# A nanobody against a helical face of ribosomal subunit interface protein

A surface that mixes oily and polar side chains poses a double problem: a binder must cover the hydrocarbon while replacing the hydrogen bonds that polar groups lose when water is displaced. The target here, ribosomal subunit interface protein from Leucothrix, offers such a surface across two helices and their adjoining loops. All structures and outcomes below are computed predictions, untested by experiment.

Target sequence: MQTTIHSNDFTLTDALENFIKQQVSQSMAKCSDKIESLKIRLKDVNDPKQVKECSVEVRLAHQAPIVVSKRSDNAYASIREAVSRASRTTLRRVKKRRVKKAGLQL

Starting nanobody: QVQLQESGGGLVEAGGSLRLSCLGSGLTSSLFLVGWFRQAPGKEREFVASIDVRSGNTNYADSVKGRFTISRDNAKNTVYLQMSSLKPEDTAVYYCAGLSPNLREVWGQGTQVTVSS

Structure prediction before any mutation:
């Protein structure tokens, strides 16, 4: 699973990038073998000011990507919420595909 | 103003145990994530463990899972790293780091851990 982090409005140090990647790894652990890549985008939303947004794109093999965006009054909260939502959404899709792959009639 | 101070490093034999402490001072209640990083000579600094101070959720690097435990004592403003089954490969300077809501990082000065065979 490859993770890419983009930020126009925040300085990404090695430590910050590592913190984000480890949080993502933990949240996505149950489905990580099905994920080709993750793209994480952090930005300030200028209207209203001080709104922080985190967007997570989960790319899966042979499927449409999953895209989740969350906004909060701080950047850490936006990351935590977006990754949590992305994990739940990915798990639902992965479980549905496993049932279909096992030959069960839906 | 948040400040972090590590303690508990030292020399220990392989298979042994050591507990690192990270004492916070100042506005430590503003931190959302506290963790440990380590850097061996000639290597890049690597993540070891973290704890979300609001939820208590923990995360570990694969190389330390099952051997290290991160925990927090709210009354003492202290985060601990309990290290067990230590290996020579765990030899490094261990740094405590904290992350504020605005994604600003705070670092301790580091504590040396040396594991001899």
């Amino acid at each position: 699973m490859q993770t890419t982090i983009h930020s126009n409005d925040f300085t990404l140090t090695d430590a910050l990038e590592n913190f984000i990647k480890q949080q993502v790894s933990q949240s996505m652990a149950k489905c990580s073998d099905k994920i080709e890549s993750l793209k994480i985008r952090l930005k300030d939303v200028n209207d209203p000011k001080q709104v922080k947004e985190c967007s997570v794109e989960v790319r899966l093999a042979h499927q449409a990507p999953i895209v989740v965006s969350k906004r909060s009054d701080n950047a850490y909260a936006s990351i935590r919420e977006a990754v949590s939502r992305a994990s739940r959404t990915t798990l639902r899709r992965v479980k549905k595909r496993r049932v279909k792959k096992a030959g069960l009639q839906l | 103003q948040v400040q972090l101070q590590e303690s508990g490093g030292g020399l220990v034999e392989a298979g042994g145990s050591l507990r690192l402490s990270c004492l916070g001072s100042g506005l430590t209640s503003s931190l959302f994530l506290v963790g440990w990083f380590r850097q061996a000579p000639g290597k890049e600094r690597e993540f070891v463990a973290s704890i979300d101070v609001r939820s208590g959720n923990t995360n570990y690097a694969d190389s330390v899972k099952g051997r290290f435990t991160i925990s927090r004592d709210n009354a003492k403003n202290t985060v601990y790293l309990q290290m067990s089954s230590l290996k020579p490969e765990d030899t490094a300077v261990y740094y405590c780091a904290g992350l504020s809501p605005n994604l600003r990082e705070v670092w301790g000065q580091g504590t040396q851990v040396t594991v001899s065979s």

Numbering is sequential along each chain and follows no antibody scheme. Each design alters the best design so far, and only improvements are carried forward. Substituted residues always belong to the binder, and the residues they touch to the target.

## CDR3 at the start of a target helix

The first design puts leucine in place of Pro101, which rests against target Asn74 and shares a backbone hydrogen bond with Ala75. One would expect it to bind more weakly than the starting nanobody. No reliable complex emerges, so contacts cannot explain the loss.

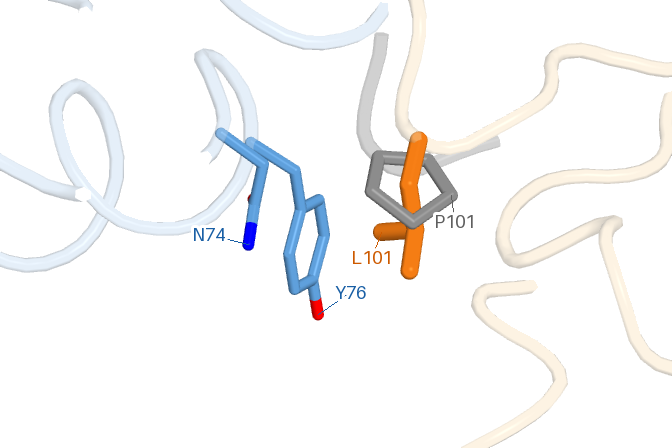
Leucine in place of Pro101 near target Asn74 and Tyr76, with the old side chain gray, the new one orange and target residues blue. Throughout, dashed lines are the polar contacts of just the one model drawn; a bond that most other predictions lack is treated as absent in the text.

Tyrosine in place of Leu103 alters a side chain nestled among target Phe10, Leu16, Ala75, Tyr76 and Ile79. The result is a predicted loss of affinity. The binding geometry is uncertain, but a phenol may be too large or polar for this hydrophobic recess.

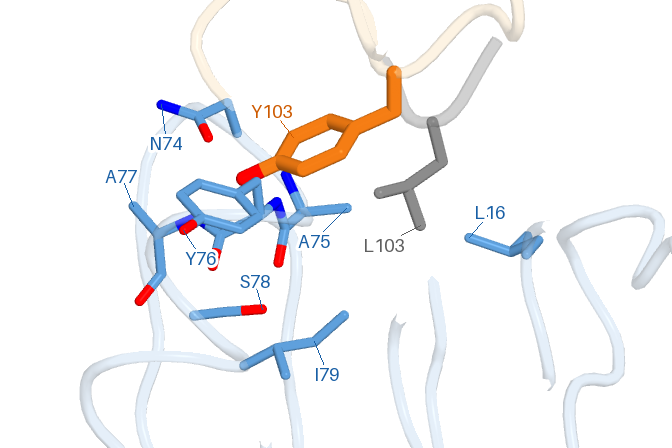
Tyrosine in place of Leu103, overlaid on the earlier pose near target Leu16, Ala75, Tyr76 and Ile79.

## Around target Phe19 and Tyr76

One design combines asparagine in place of Gly35, which grazes target Phe19 from CDR1, with glutamine in place of Asp52 in CDR2. The aspartate lies against Tyr76, hydrogen-bonds to it and forms a salt bridge with Arg80. If both go ahead, the starting nanobody is predicted to remain the better binder. The variant has no dependable pose; crowding, lost charge or both could be responsible.

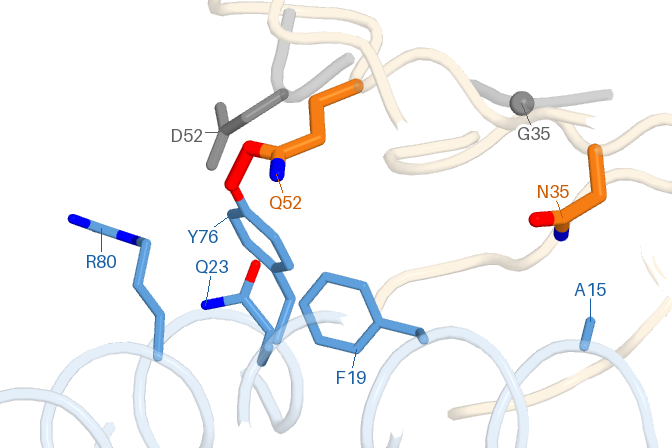
Asparagine in place of Gly35 and glutamine in place of Asp52, near target Phe19, Tyr76 and Arg80.

Serine in place of Leu33 changes a CDR1 residue touching both target Phe19 and Tyr76. One would expect weaker binding. The complex is poorly defined, but serine probably covers too little of these rings.

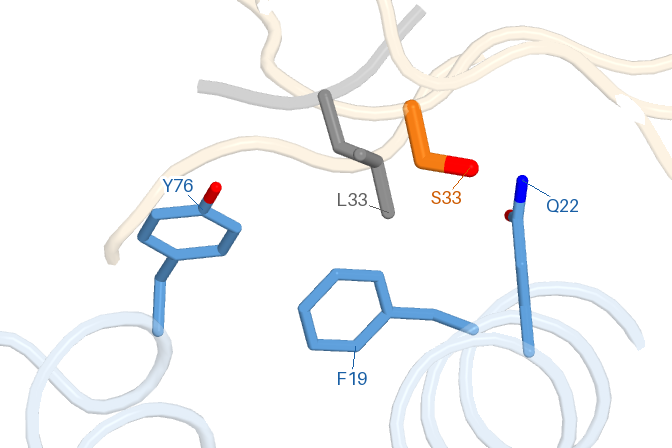
Serine in place of Leu33, near target Phe19, Gln22 and Tyr76.

In CDR3, tryptophan goes in place of Leu99, which meets target Leu16 and Phe19. Predicted affinity falls. No clear pose results, perhaps because the indole does not fit here.

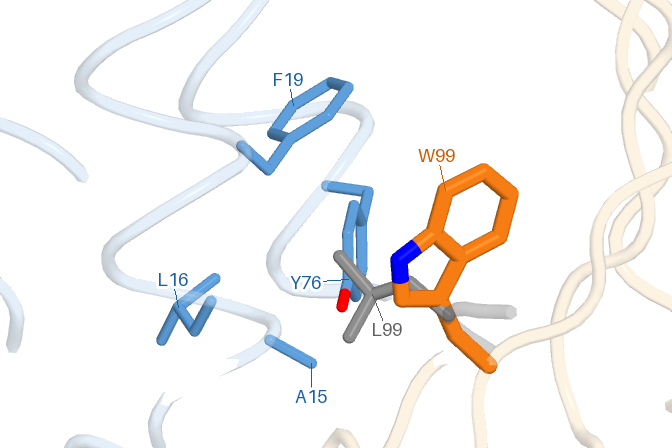
Tryptophan in place of Leu99, near target Ala15, Leu16 and Phe19.

Lysine in place of Asp52 reverses the charge of the residue that engages target Tyr76 and Arg80. With this substitution, the starting nanobody is expected to stay ahead. The variant cannot be placed with confidence, though repulsion from Arg80 is a plausible cause.

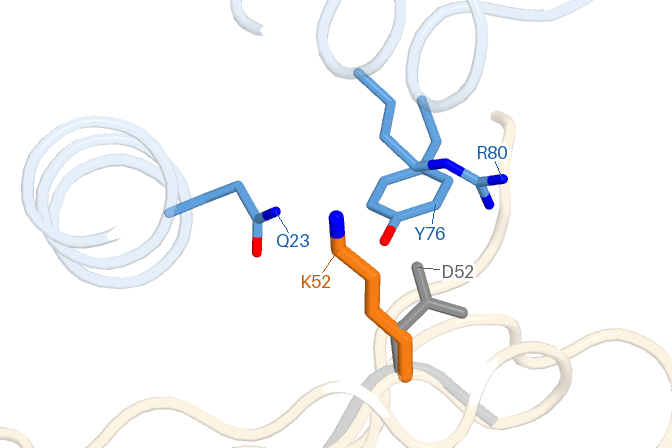
Lysine in place of Asp52, overlaid on the earlier pose near target Gln23, Tyr76 and Arg80.

Tryptophan in place of Leu33 revisits the contact with target Phe19 and Tyr76. One would expect this design to bind more tightly, and it becomes the best design so far. The indole lies against Ala15 and Phe19 and hydrogen-bonds to Gln22, suggesting that a broad ring with a donor suits this partly polar patch. Binder Phe32, Phe37 and Ser50 gain contacts with target Phe19, Asp14 and Gln22 respectively, while binder Phe47 leaves Gln22 and binder Leu103 leaves Tyr76.

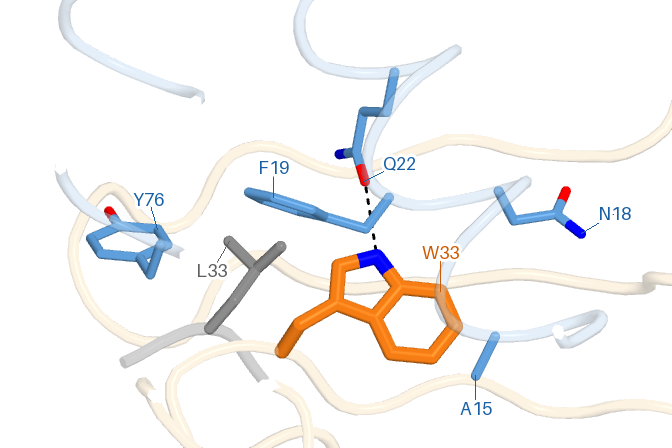
Tryptophan in place of Leu33, near target Ala15, Phe19 and Gln22.

## The rim and the nonpolar centre

Threonine goes in place of Pro101, which now touches target Asn74 and makes backbone hydrogen bonds with Ala75 and Tyr76. Predicted affinity is about level, so proline stays. Threonine preserves these contacts, probably because the bonds use the main chain.

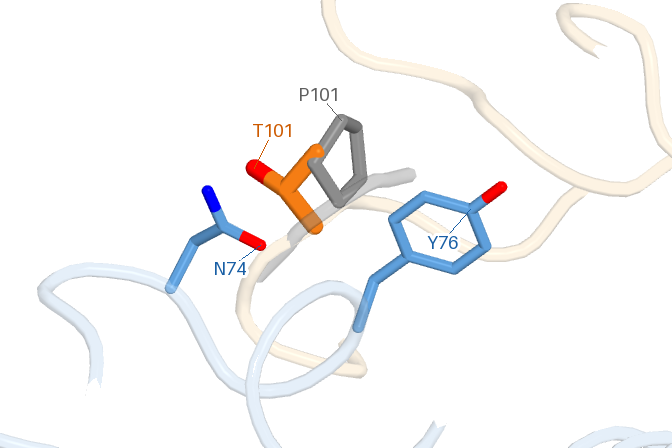
Threonine in place of Pro101, near target Asn74 and Tyr76.

Asparagine in place of Thr58 changes a CDR2 residue that only brushes target Gln22 and Gln26. If it goes ahead, the best design so far is predicted to be roughly matched. Asparagine is equally peripheral, which may explain the tie, although binder Glu105 loses contact with target Ala15.

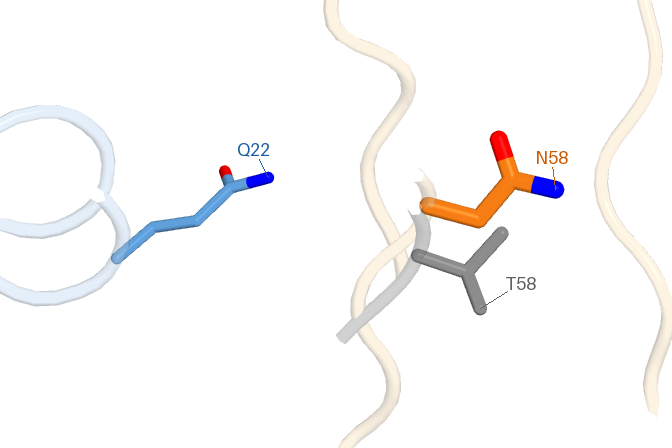
Asparagine in place of Thr58, near target Gln22.

The next design has tyrosine in place of Trp33 and glycine in place of Leu99. Both old residues cover target Ala15 and Phe19, and the tryptophan also bonds to Gln22. One would expect far weaker binding. No credible pose remains; reduced nonpolar cover is a likely cause, but neither substitution can be blamed alone.

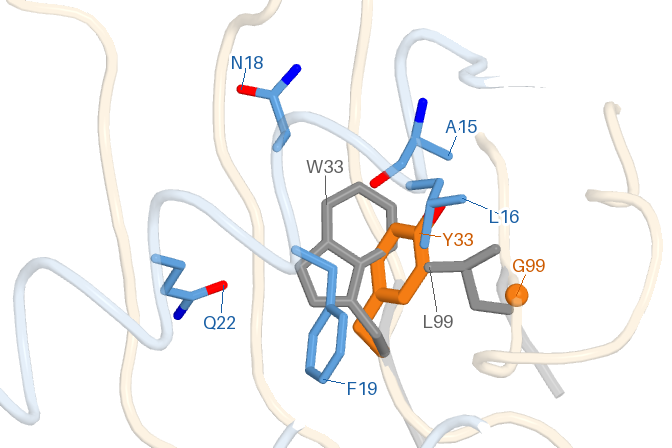
Tyrosine in place of Trp33 and glycine in place of Leu99, overlaid on the earlier pose near target Ala15, Phe19 and Gln22.

Lysine in place of Asn59 lengthens a CDR2 side chain resting on target Gln22. The result is a predicted affinity gain, and lysine is carried forward. It touches the same glutamine, while binder Glu105 loses a hydrogen bond to the backbone of target Ala15. These contacts do not explain the gain.

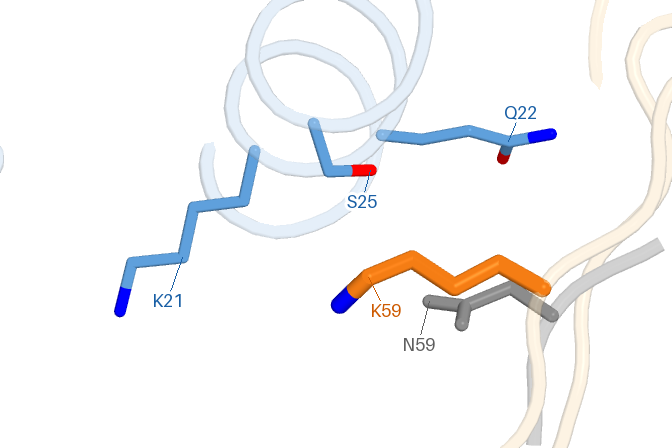
Lysine in place of Asn59, near target Lys21, Gln22 and Ser25.

Valine goes in place of Glu105, a CDR3 residue that touches target Thr13 and Ala15 and hydrogen-bonds to the former. The variant is expected roughly to match the best design so far, so glutamate stays. Valine touches both residues without the bond, and binder Leu99 reaches target Leu16, so nonpolar contact may suffice.

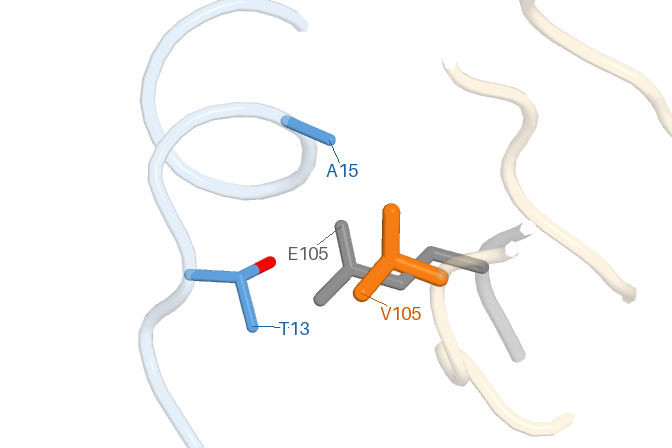
Valine in place of Glu105, near target Thr13 and Ala15.

## CDR2 and the target's glutamines

Tyrosine in place of Ser50 comes with histidine in place of Asn57. The serine hydrogen-bonds to target Gln22; the asparagine makes a backbone hydrogen bond to Gln22 and both touches and bonds to Gln26. One would expect much weaker binding. The pose is unresolved, and either ring might disrupt this polar network.

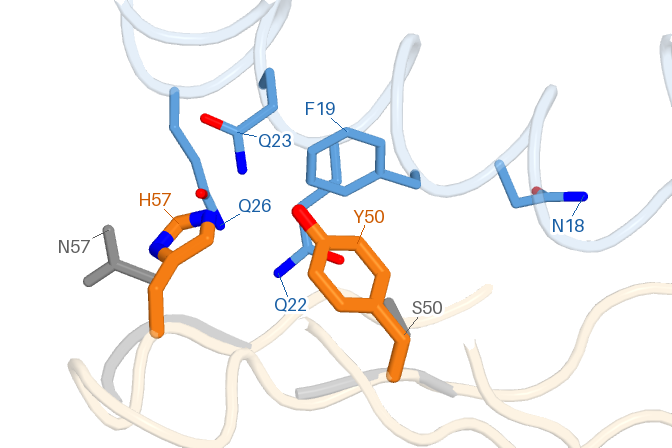
Tyrosine in place of Ser50 and histidine in place of Asn57, overlaid on the earlier pose near target Gln22 and Gln26.

Leucine in place of Asn57 alters only that link between target Gln22 and Gln26. Predicted affinity drops. Leucine keeps the backbone bond and still touches Gln26, but cannot hydrogen-bond through its side chain, which probably accounts for the loss.

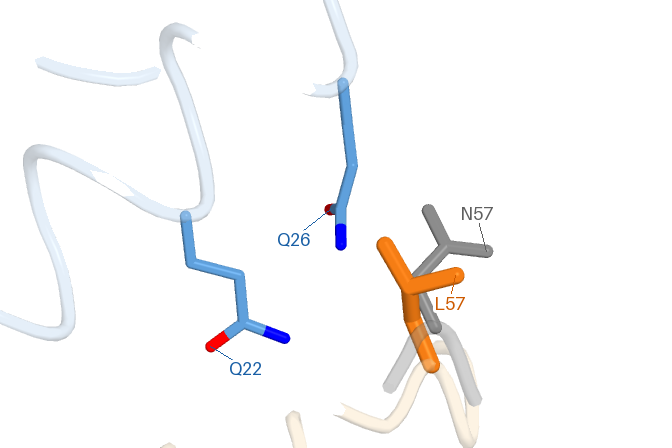
Leucine in place of Asn57, near target Gln22 and Gln26.

## The loops flanking target Tyr76

Isoleucine in place of Leu99 moves a methyl branch beside target Ala15 and Phe19. If it goes ahead, predicted binding stays about the same, so leucine is retained. Isoleucine keeps both contacts and adds Tyr76, a gain perhaps offset as binder Phe32 and Arg54 lose target Phe19 and Tyr76 respectively.

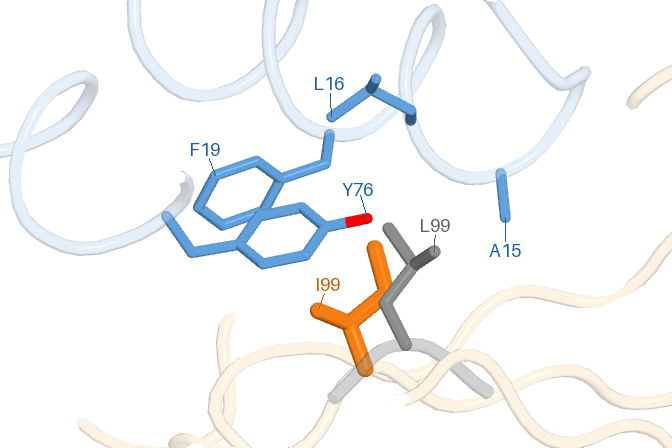
Isoleucine in place of Leu99, near target Ala15, Phe19 and Tyr76.

Isoleucine in place of Phe32, which touches target Phe19 and Tyr76 from CDR1, is paired with leucine in place of Pro101, which touches Asn74 and bonds to the backbone of Ala75 and Tyr76. One would expect tighter binding, and both are carried forward. The old contacts persist, and Leu101 now also leans on Tyr76. Binder Asp52 gains a salt bridge with target Arg80, and binder Asn102 engages Asn74 and Ala75. A closer fit around Tyr76 may be the reason, but neither substitution earns sole credit. Leu101 alone was unfavorable in the starting nanobody, so its effect may depend on its surroundings.

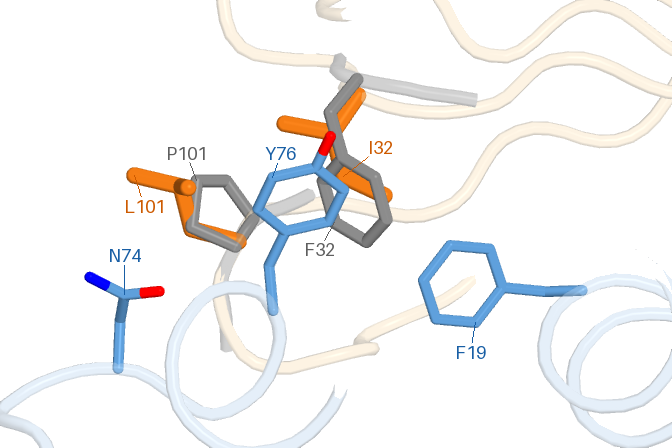
Isoleucine in place of Phe32 and leucine in place of Pro101, near target Phe19, Asn74 and Tyr76.

Arginine goes in place of Asn102, a CDR3 residue that touches target Lys52 and Asn74 and hydrogen-bonds to the Ala75 backbone. The result is a predicted affinity loss. Arginine merely skims target Asp73 and Ala75, and binder Asp52, Thr58 and Leu101 lose hydrogen bonds. Its length, or its charge near the target lysine, may unsettle the loop.

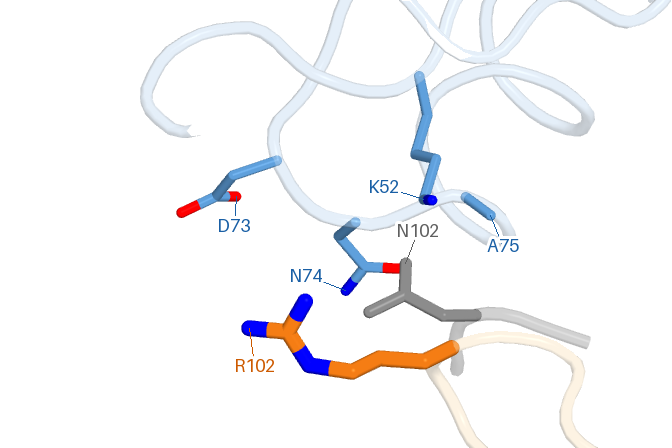
Arginine in place of Asn102, near target Lys52, Asp73, Asn74 and Ala75.

Serine in place of Asp52, the partner of target Gln23, Tyr76 and Arg80, accompanies arginine in place of Lys59, which rests on Gln22. If both go ahead, the best design so far is predicted to remain much the better binder. No trustworthy pose emerges. Losing the carboxylate would fit the other results at position 52, but arginine may contribute.

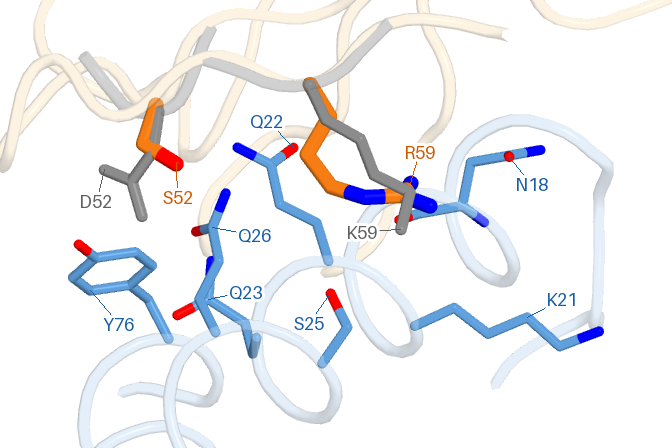
Serine in place of Asp52 and arginine in place of Lys59, overlaid on the earlier pose near target Gln22, Gln23 and Tyr76.

## The interface as a whole

The best design overall carries the new residues Ile32, Trp33, Lys59 and Leu101. It is predicted to bind far better than the starting nanobody, with moderate confidence in the modelled interface.

Final sequence: QVQLQESGGGLVEAGGSLRLSCLGSGLTSSLIWVGWFRQAPGKEREFVASIDVRSGNTKYADSVKGRFTISRDNAKNTVYLQMSSLKPEDTAVYYCAGLSLNLREVWGQGTQVTVSS

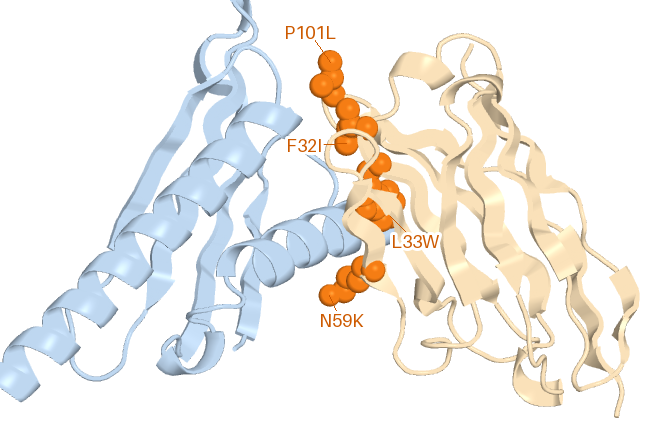
The final complex, with the target pale blue, the binder pale orange and side chains that differ from the start as orange spheres.

The predictions favor fitted nonpolar cover over target Ala15, Phe19 and Tyr76. On the binder, this means tryptophan at 33, leucine or isoleucine at 99, leucine in the adjoining recess at 103, and Ile32 together with Leu101, whose backbone pairs with the target's.

Around that centre, they favor keeping compact polar residues: Asp52 facing target Tyr76 and Arg80, Asn57 facing Gln26, Asn102 beside Ala75 and, less certainly, Ser50 facing Gln22. Lysine is preferred to asparagine at binder position 59, while 58 and 105 tolerate the substitutions tried. They argue against large rings at 99 or 103, serine at 33, leucine at 57, arginine at 102, and giving up the negative charge at 52.